The binding site on the DUF4440 domain-containing protein from Pseudomonas poses a mixed chemical problem. Its helices display leucines and a valine among polar residues, while the neighbouring strands and loops set arginines beside acidic side chains. An antibody Fv must accommodate both oily surface and closely spaced opposite charges.

Target sequence: MELSDHLLMLERQLQQAEVRADRQLLDALLADDFLEFGASGGRWNKAQVLQSLPQQDFIERSISEFSLQPLAADLAQVTYLCHNAAAGGRAAGSAWRSSLWRCREGRWQMLFHQGTPRPGA

Starting Fv: VH: QVQLVQSGAEVKKPGSSVKVSCKASGYTFTAYEISWVRQAPGQGLEYLGYIIPGLFEINYNEKFKGRVTITADKSTSTAYMELSSLRSEDTAVYYCARSNPPTSSSNAFGVWGQGTMVTVSS VL: DVVMTQSPLSLPVTLGQPASISCRSSQSLLLKNGKASLNWFQQRPGQSPRRLIYKGSNRDSGVPDRFSGSGSGTDFTLKISRVEAEDVGVYYCMQRQQLPYTFGQGTKLEIK

HC and LC mark the antibody's heavy and light chains, each numbered sequentially. Every design was made from the best one so far, called the reference, and compared with it. All structures and effects came from computational prediction, and none was confirmed by experiment.

## Design 1: LC S37Q

LC S37, in CDR-L1, lay against target E105 and hydrogen-bonded to it. Swapping it for glutamine gave a poorer predicted binder. The complex could not be modelled reliably, so crowding by the longer side chain was only a possible explanation.

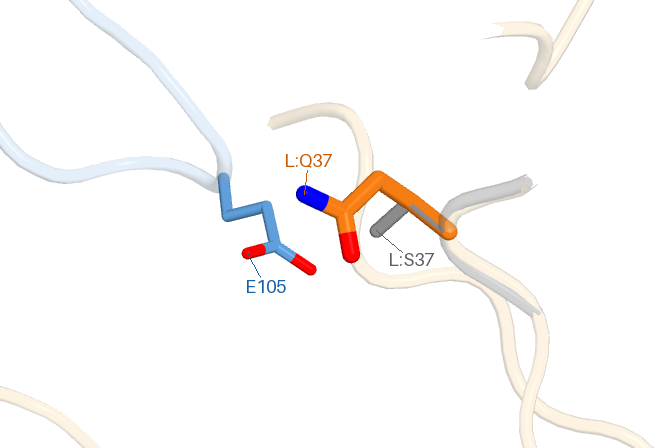
LC S37Q overlaid on the reference pose near target E105, with the old side chain gray, the new one orange and the target blue. These views use one predicted model apiece and draw its polar contacts as dashes; the description keeps to bonds found in a majority of the models.

## Design 2: LC S37R

Arginine next replaced the same serine beside target E105. This design was predicted to bind more weakly, and its placement was also uncertain. Although arginine can pair with glutamate, small size probably mattered more here. Serine stayed.

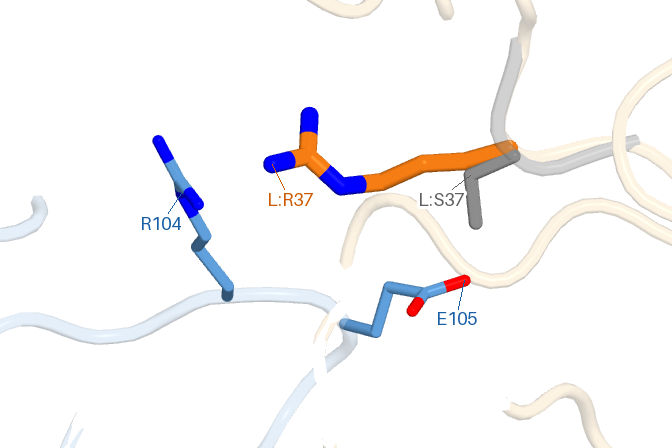
LC S37R overlaid on the reference pose, with target R104 and E105.

## Design 3: LC K32D

LC K32, in CDR-L1, held a positive charge near target R102 and R104. With aspartate there, the modelled interaction got stronger, and this design became the reference. The new carboxylate formed a salt bridge with R104, presumably turning repulsion into attraction.

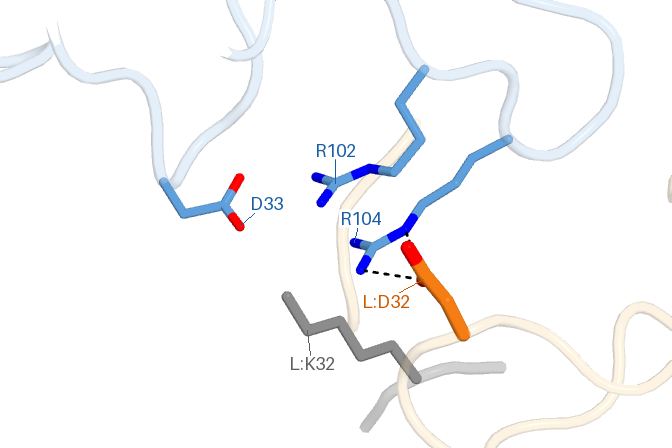
LC K32D with target D33, R102 and R104.

## Design 4: LC Y101R

LC Y101, in CDR-L3, hydrogen-bonded to the backbone of target E105. A swap to arginine was predicted to be harmless, but was not kept. Arginine found no lasting partner, and LC R96 lost its packing against E105. The contacts did not explain why these losses were tolerated.

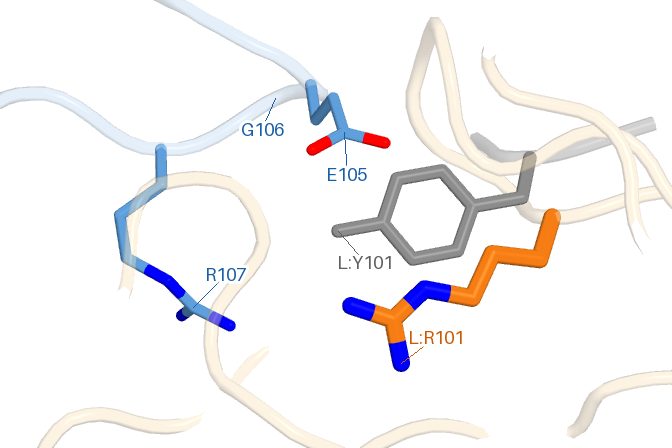
LC Y101R with target E105, G106 and R107.

## Design 5: LC N33I

LC N33, in CDR-L1, had no consistent contact with the target. Isoleucine left predicted binding about the same, and the reference stood. It made no stable contact either, suggesting that this position contributed little.

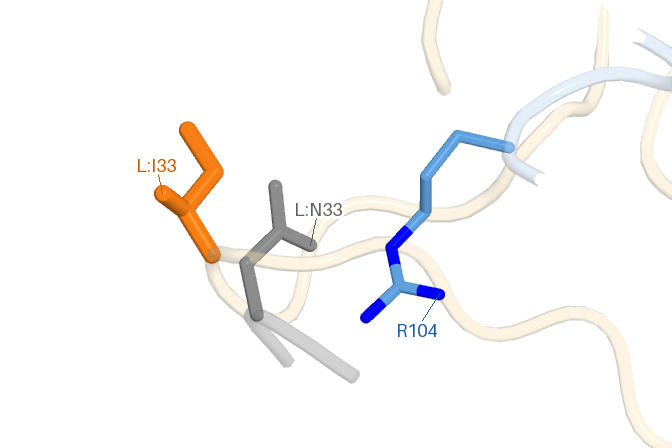
LC N33I with target R104.

## Design 6: LC Q97N

LC Q97, in CDR-L3, only grazed target E105 and G106. Shortening it to asparagine made little difference to the modelled interaction and was not adopted. The similar amide grazed the same residues, while elsewhere HC S104 gained a hydrogen bond to target D32 without evident benefit.

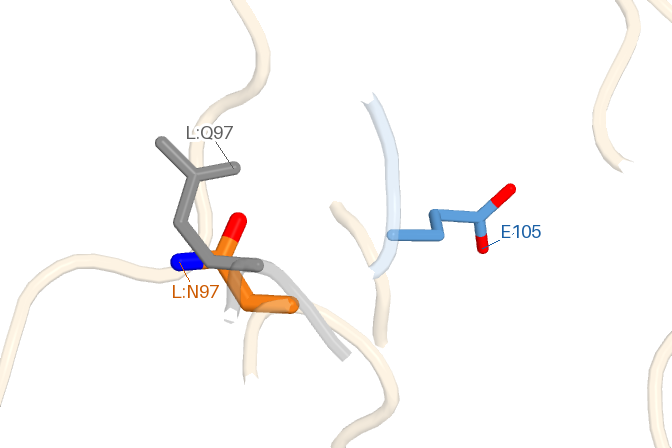
LC Q97N with target E105.

## Design 7: LC Q97F

The same glutamine, at the fringe of target E105 and G106, was swapped for phenylalanine. The result was a better predicted binder and the new reference. Contact with both residues remained faint, and LC R96 stopped resting against E105. The ring may have helped shape the loop, though no direct contact accounted for the gain.

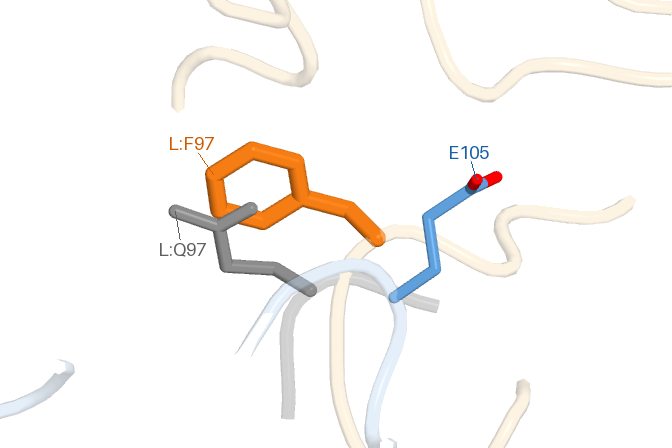
LC Q97F with target E105.

## Design 8: LC F97L

LC F97, in light contact with target E105 and G106, was changed to leucine. The modelled interaction got weaker, so phenylalanine remained. The loss came despite a hydrogen bond between the backbones of leucine and E105. With glutamine and asparagine also trailing phenylalanine, the preference seemed to be for the ring rather than for any hydrophobic group.

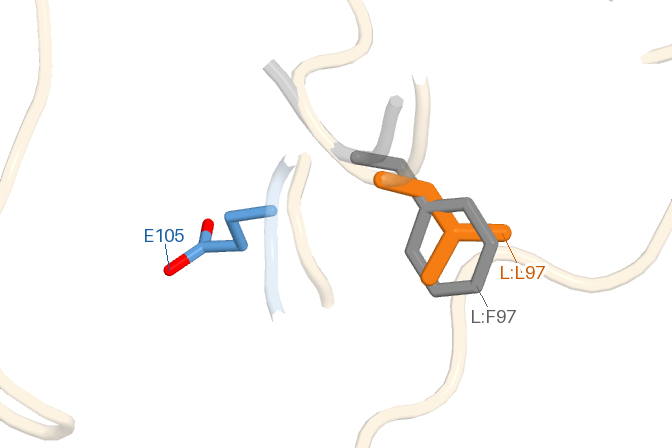
LC F97L with target E105.

## Design 9: HC F56S

HC F56, in CDR-H2, brushed M9 and Q13 on a target helix. Serine was predicted to bind about as tightly and was not carried forward. It kept only a faint contact with M9, so the ring had probably added little.

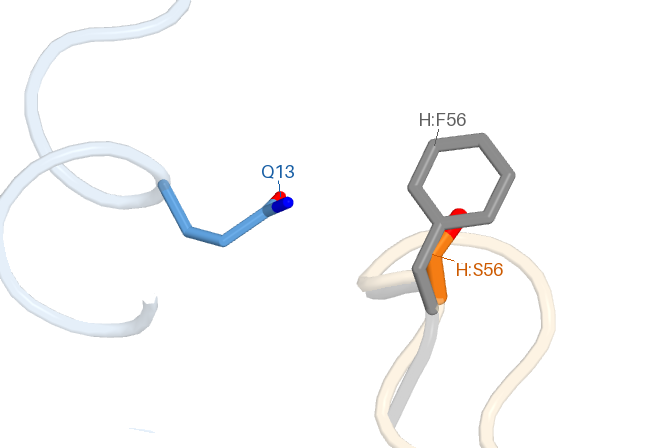
HC F56S with target Q13.

## Design 10: HC L55T

HC L55, in CDR-H2, nestled against target V19, L25 and L29 and made a backbone hydrogen bond to Q13. Threonine produced a far poorer predicted binder, and leucine was retained. The new side chain touched Q13 and L29, but the hydrogen bond and the contacts with V19 and L25 were gone. Renewed packing of LC R96 against target E105 did not compensate. Shorter and more polar, threonine probably could not cover the hydrophobic patch.

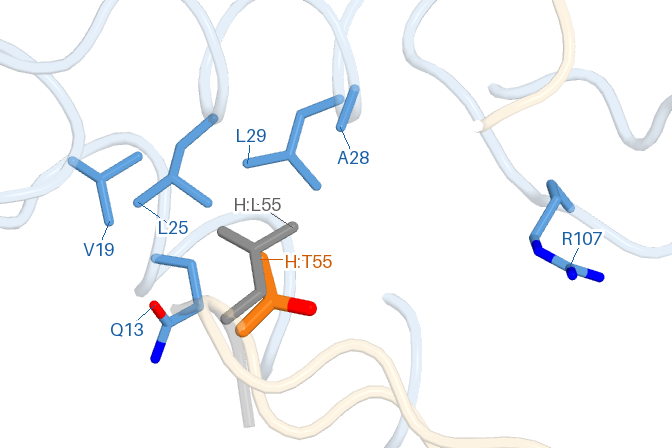
HC L55T with target Q13, V19, L25, A28, L29 and R107.

## Design 11: LC R96N

In the reference, LC R96 of CDR-L3 only skimmed target E105 and G106. Asparagine was predicted to be harmless, leaving the reference in place. It hydrogen-bonded to E105, while HC P102 lost its packing against target R107, and these changes may have cancelled out.

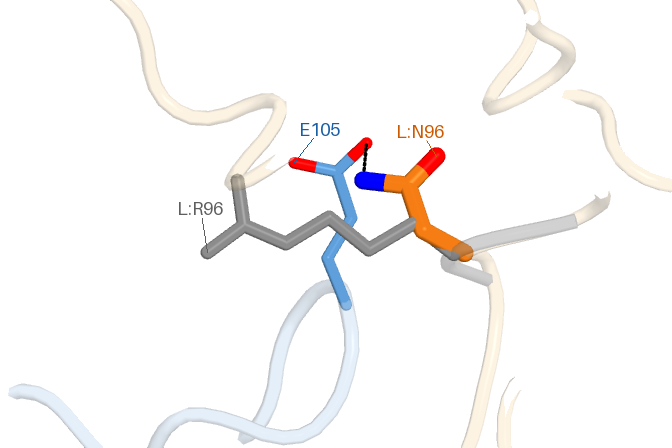
LC R96N with target E105.

## Design 12: HC F56G

HC F56, still loosely touching target M9 and Q13, was reduced to glycine. This design was predicted to bind more tightly and became the reference. Only a slight contact with M9 remained, which did not explain the gain. Glycine allows unusual backbone angles and might have let the loop settle differently.

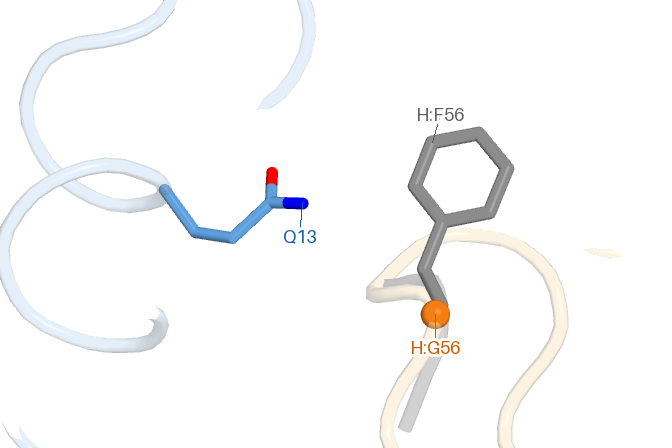
HC F56G with target Q13.

## Design 13: HC T28H

HC T28, in CDR-H1, made only glancing contact with target Q24 at this stage. With histidine, the modelled interaction held level, and threonine stayed. Histidine hydrogen-bonded to target D22 and lay against D22 and Q24, while HC A31 gained contact with target L25, and HC L55 with target Q13. The cost of stripping water from polar groups may have offset the added contacts.

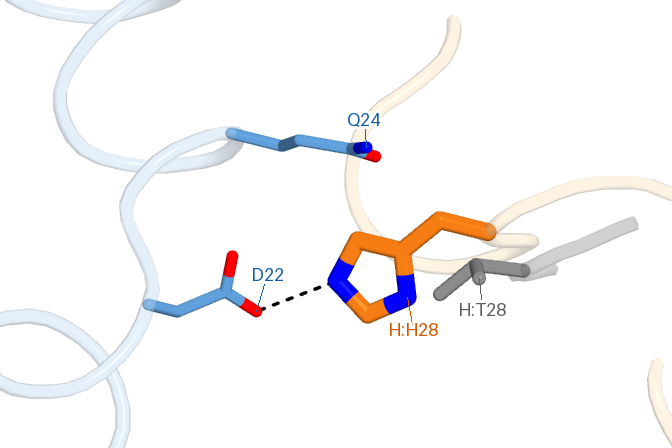
HC T28H with target D22 and Q24.

## Design 14: LC D32S

LC D32, the salt-bridge partner of target R104, was swapped for serine. The change was predicted to be harmful, so aspartate was kept. Serine still hydrogen-bonded to R104, which suggested that the negative charge itself mattered, beyond the removal of the original lysine.

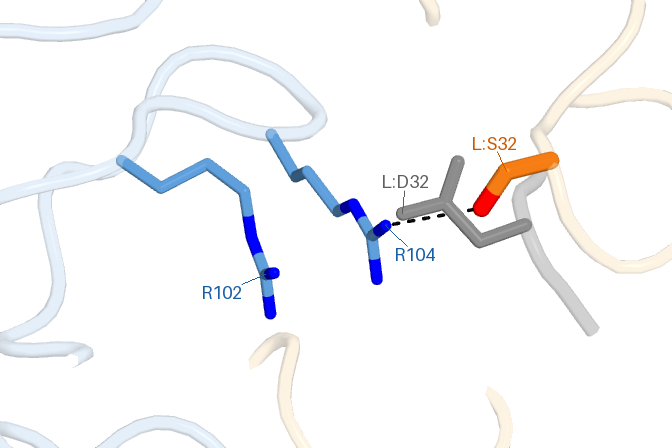
LC D32S with target R102 and R104.

## Design 15: HC G54W

HC G54, in CDR-H2, sat just within reach of target Q13, V19 and L25. With tryptophan there, the Fv was predicted to bind far more weakly, and glycine remained. No dependable arrangement of the complex emerged. The bulky ring plausibly lacked room or distorted the loop carrying HC L55.

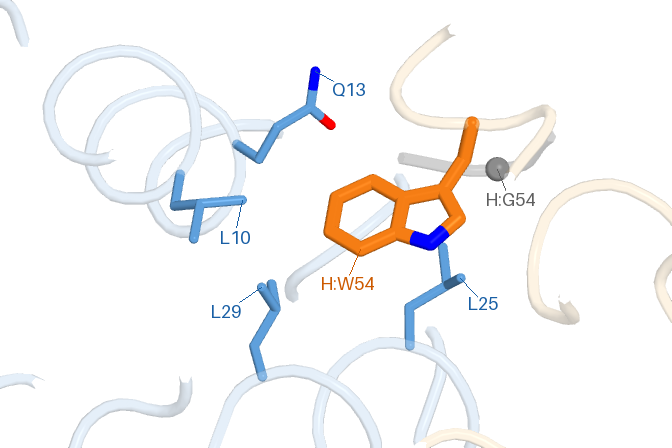
HC G54W with target L10, Q13, L25 and L29.

## Design 16: HC E33Q

HC E33, in CDR-H1, had formed a salt bridge with target R107 in the starting Fv, but had no persistent target partner in the reference. Glutamine was predicted to be helpful, and this design became the reference. It lightly touched R107, while HC E57 lost a hydrogen bond to target H6. A neutral amide may have been easier to accommodate than an unpaired charge.

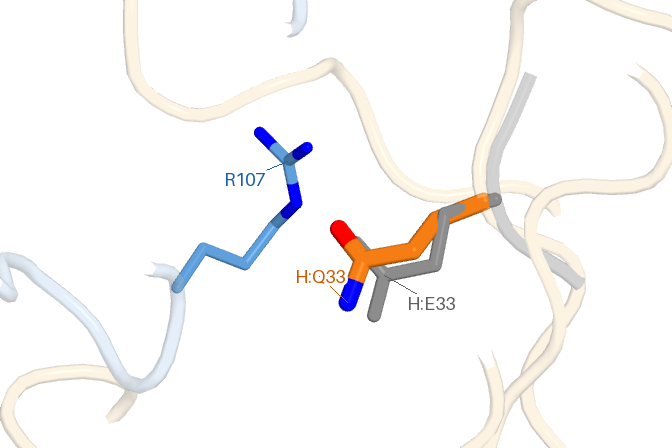
HC E33Q with target R107.

## Design 17: HC G56W

HC G56, marginally in contact with target M9 and Q13, was enlarged to tryptophan. Predicted binding hardly moved, and the swap was not kept. Tryptophan likewise only brushed those residues and may have pointed into solvent. Its tolerance argued against small size alone as the reason for glycine's earlier gain.

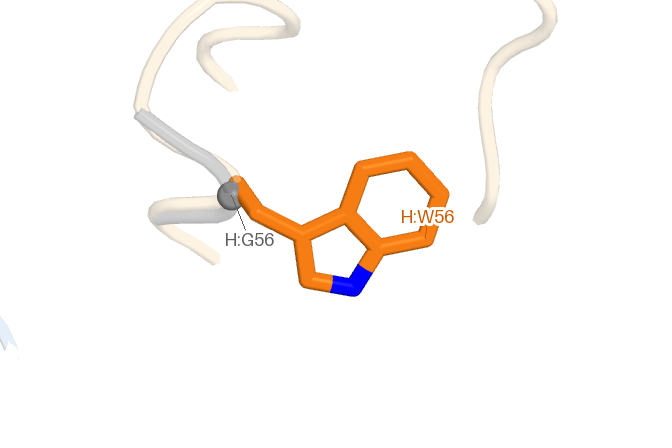
HC G56W, with no target residue near enough to be drawn.

## The best design and what the target favors

Design 16 was the best overall and a far better predicted binder than the starting Fv. It carried LC K32D, LC Q97F, HC F56G and HC E33Q.

Final Fv: VH: QVQLVQSGAEVKKPGSSVKVSCKASGYTFTAYQISWVRQAPGQGLEYLGYIIPGLGEINYNEKFKGRVTITADKSTSTAYMELSSLRSEDTAVYYCARSNPPTSSSNAFGVWGQGTMVTVSS VL: DVVMTQSPLSLPVTLGQPASISCRSSQSLLLDNGKASLNWFQQRPGQSPRRLIYKGSNRDSGVPDRFSGSGSGTDFTLKISRVEAEDVGVYYCMQRFQLPYTFGQGTKLEIK

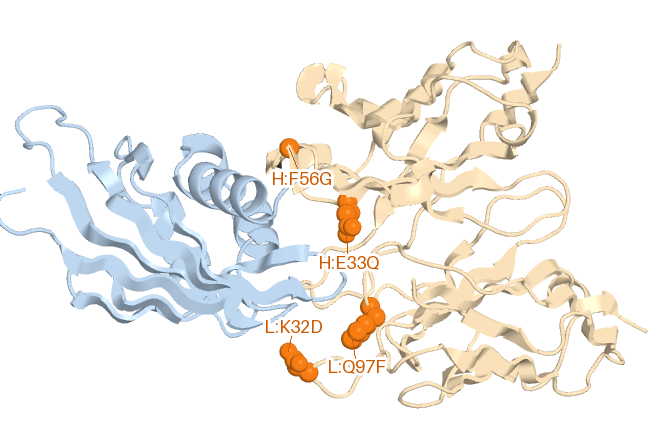
The final complex, with the target pale blue, the Fv pale orange and the side chains that differ from the start as orange spheres.

On the helical side, the predictions favored leucine at HC 55 against target V19, L25 and L29, with glycine beside it at HC 54. On the charged side, they favored an acid at LC 32 facing target R104 and a small hydrogen-bonding serine at LC 37 against target E105. In the final model, LC L31, F97 and Y101 also met E105, while HC Y50, I52, E57 and P102 surrounded target R107, although most of these positions were never varied.

At the margins, the predictions preferred an aromatic ring at LC 97, a neutral amide at HC 33 and glycine over phenylalanine at HC 56, for less certain reasons. Extra hydrogen bonds alone did not guarantee a gain. The choices to avoid, by these predictions, were a short polar residue at HC 55, bulk at HC 54, long side chains at LC 37 and a positive or neutral residue in place of the acid at LC 32.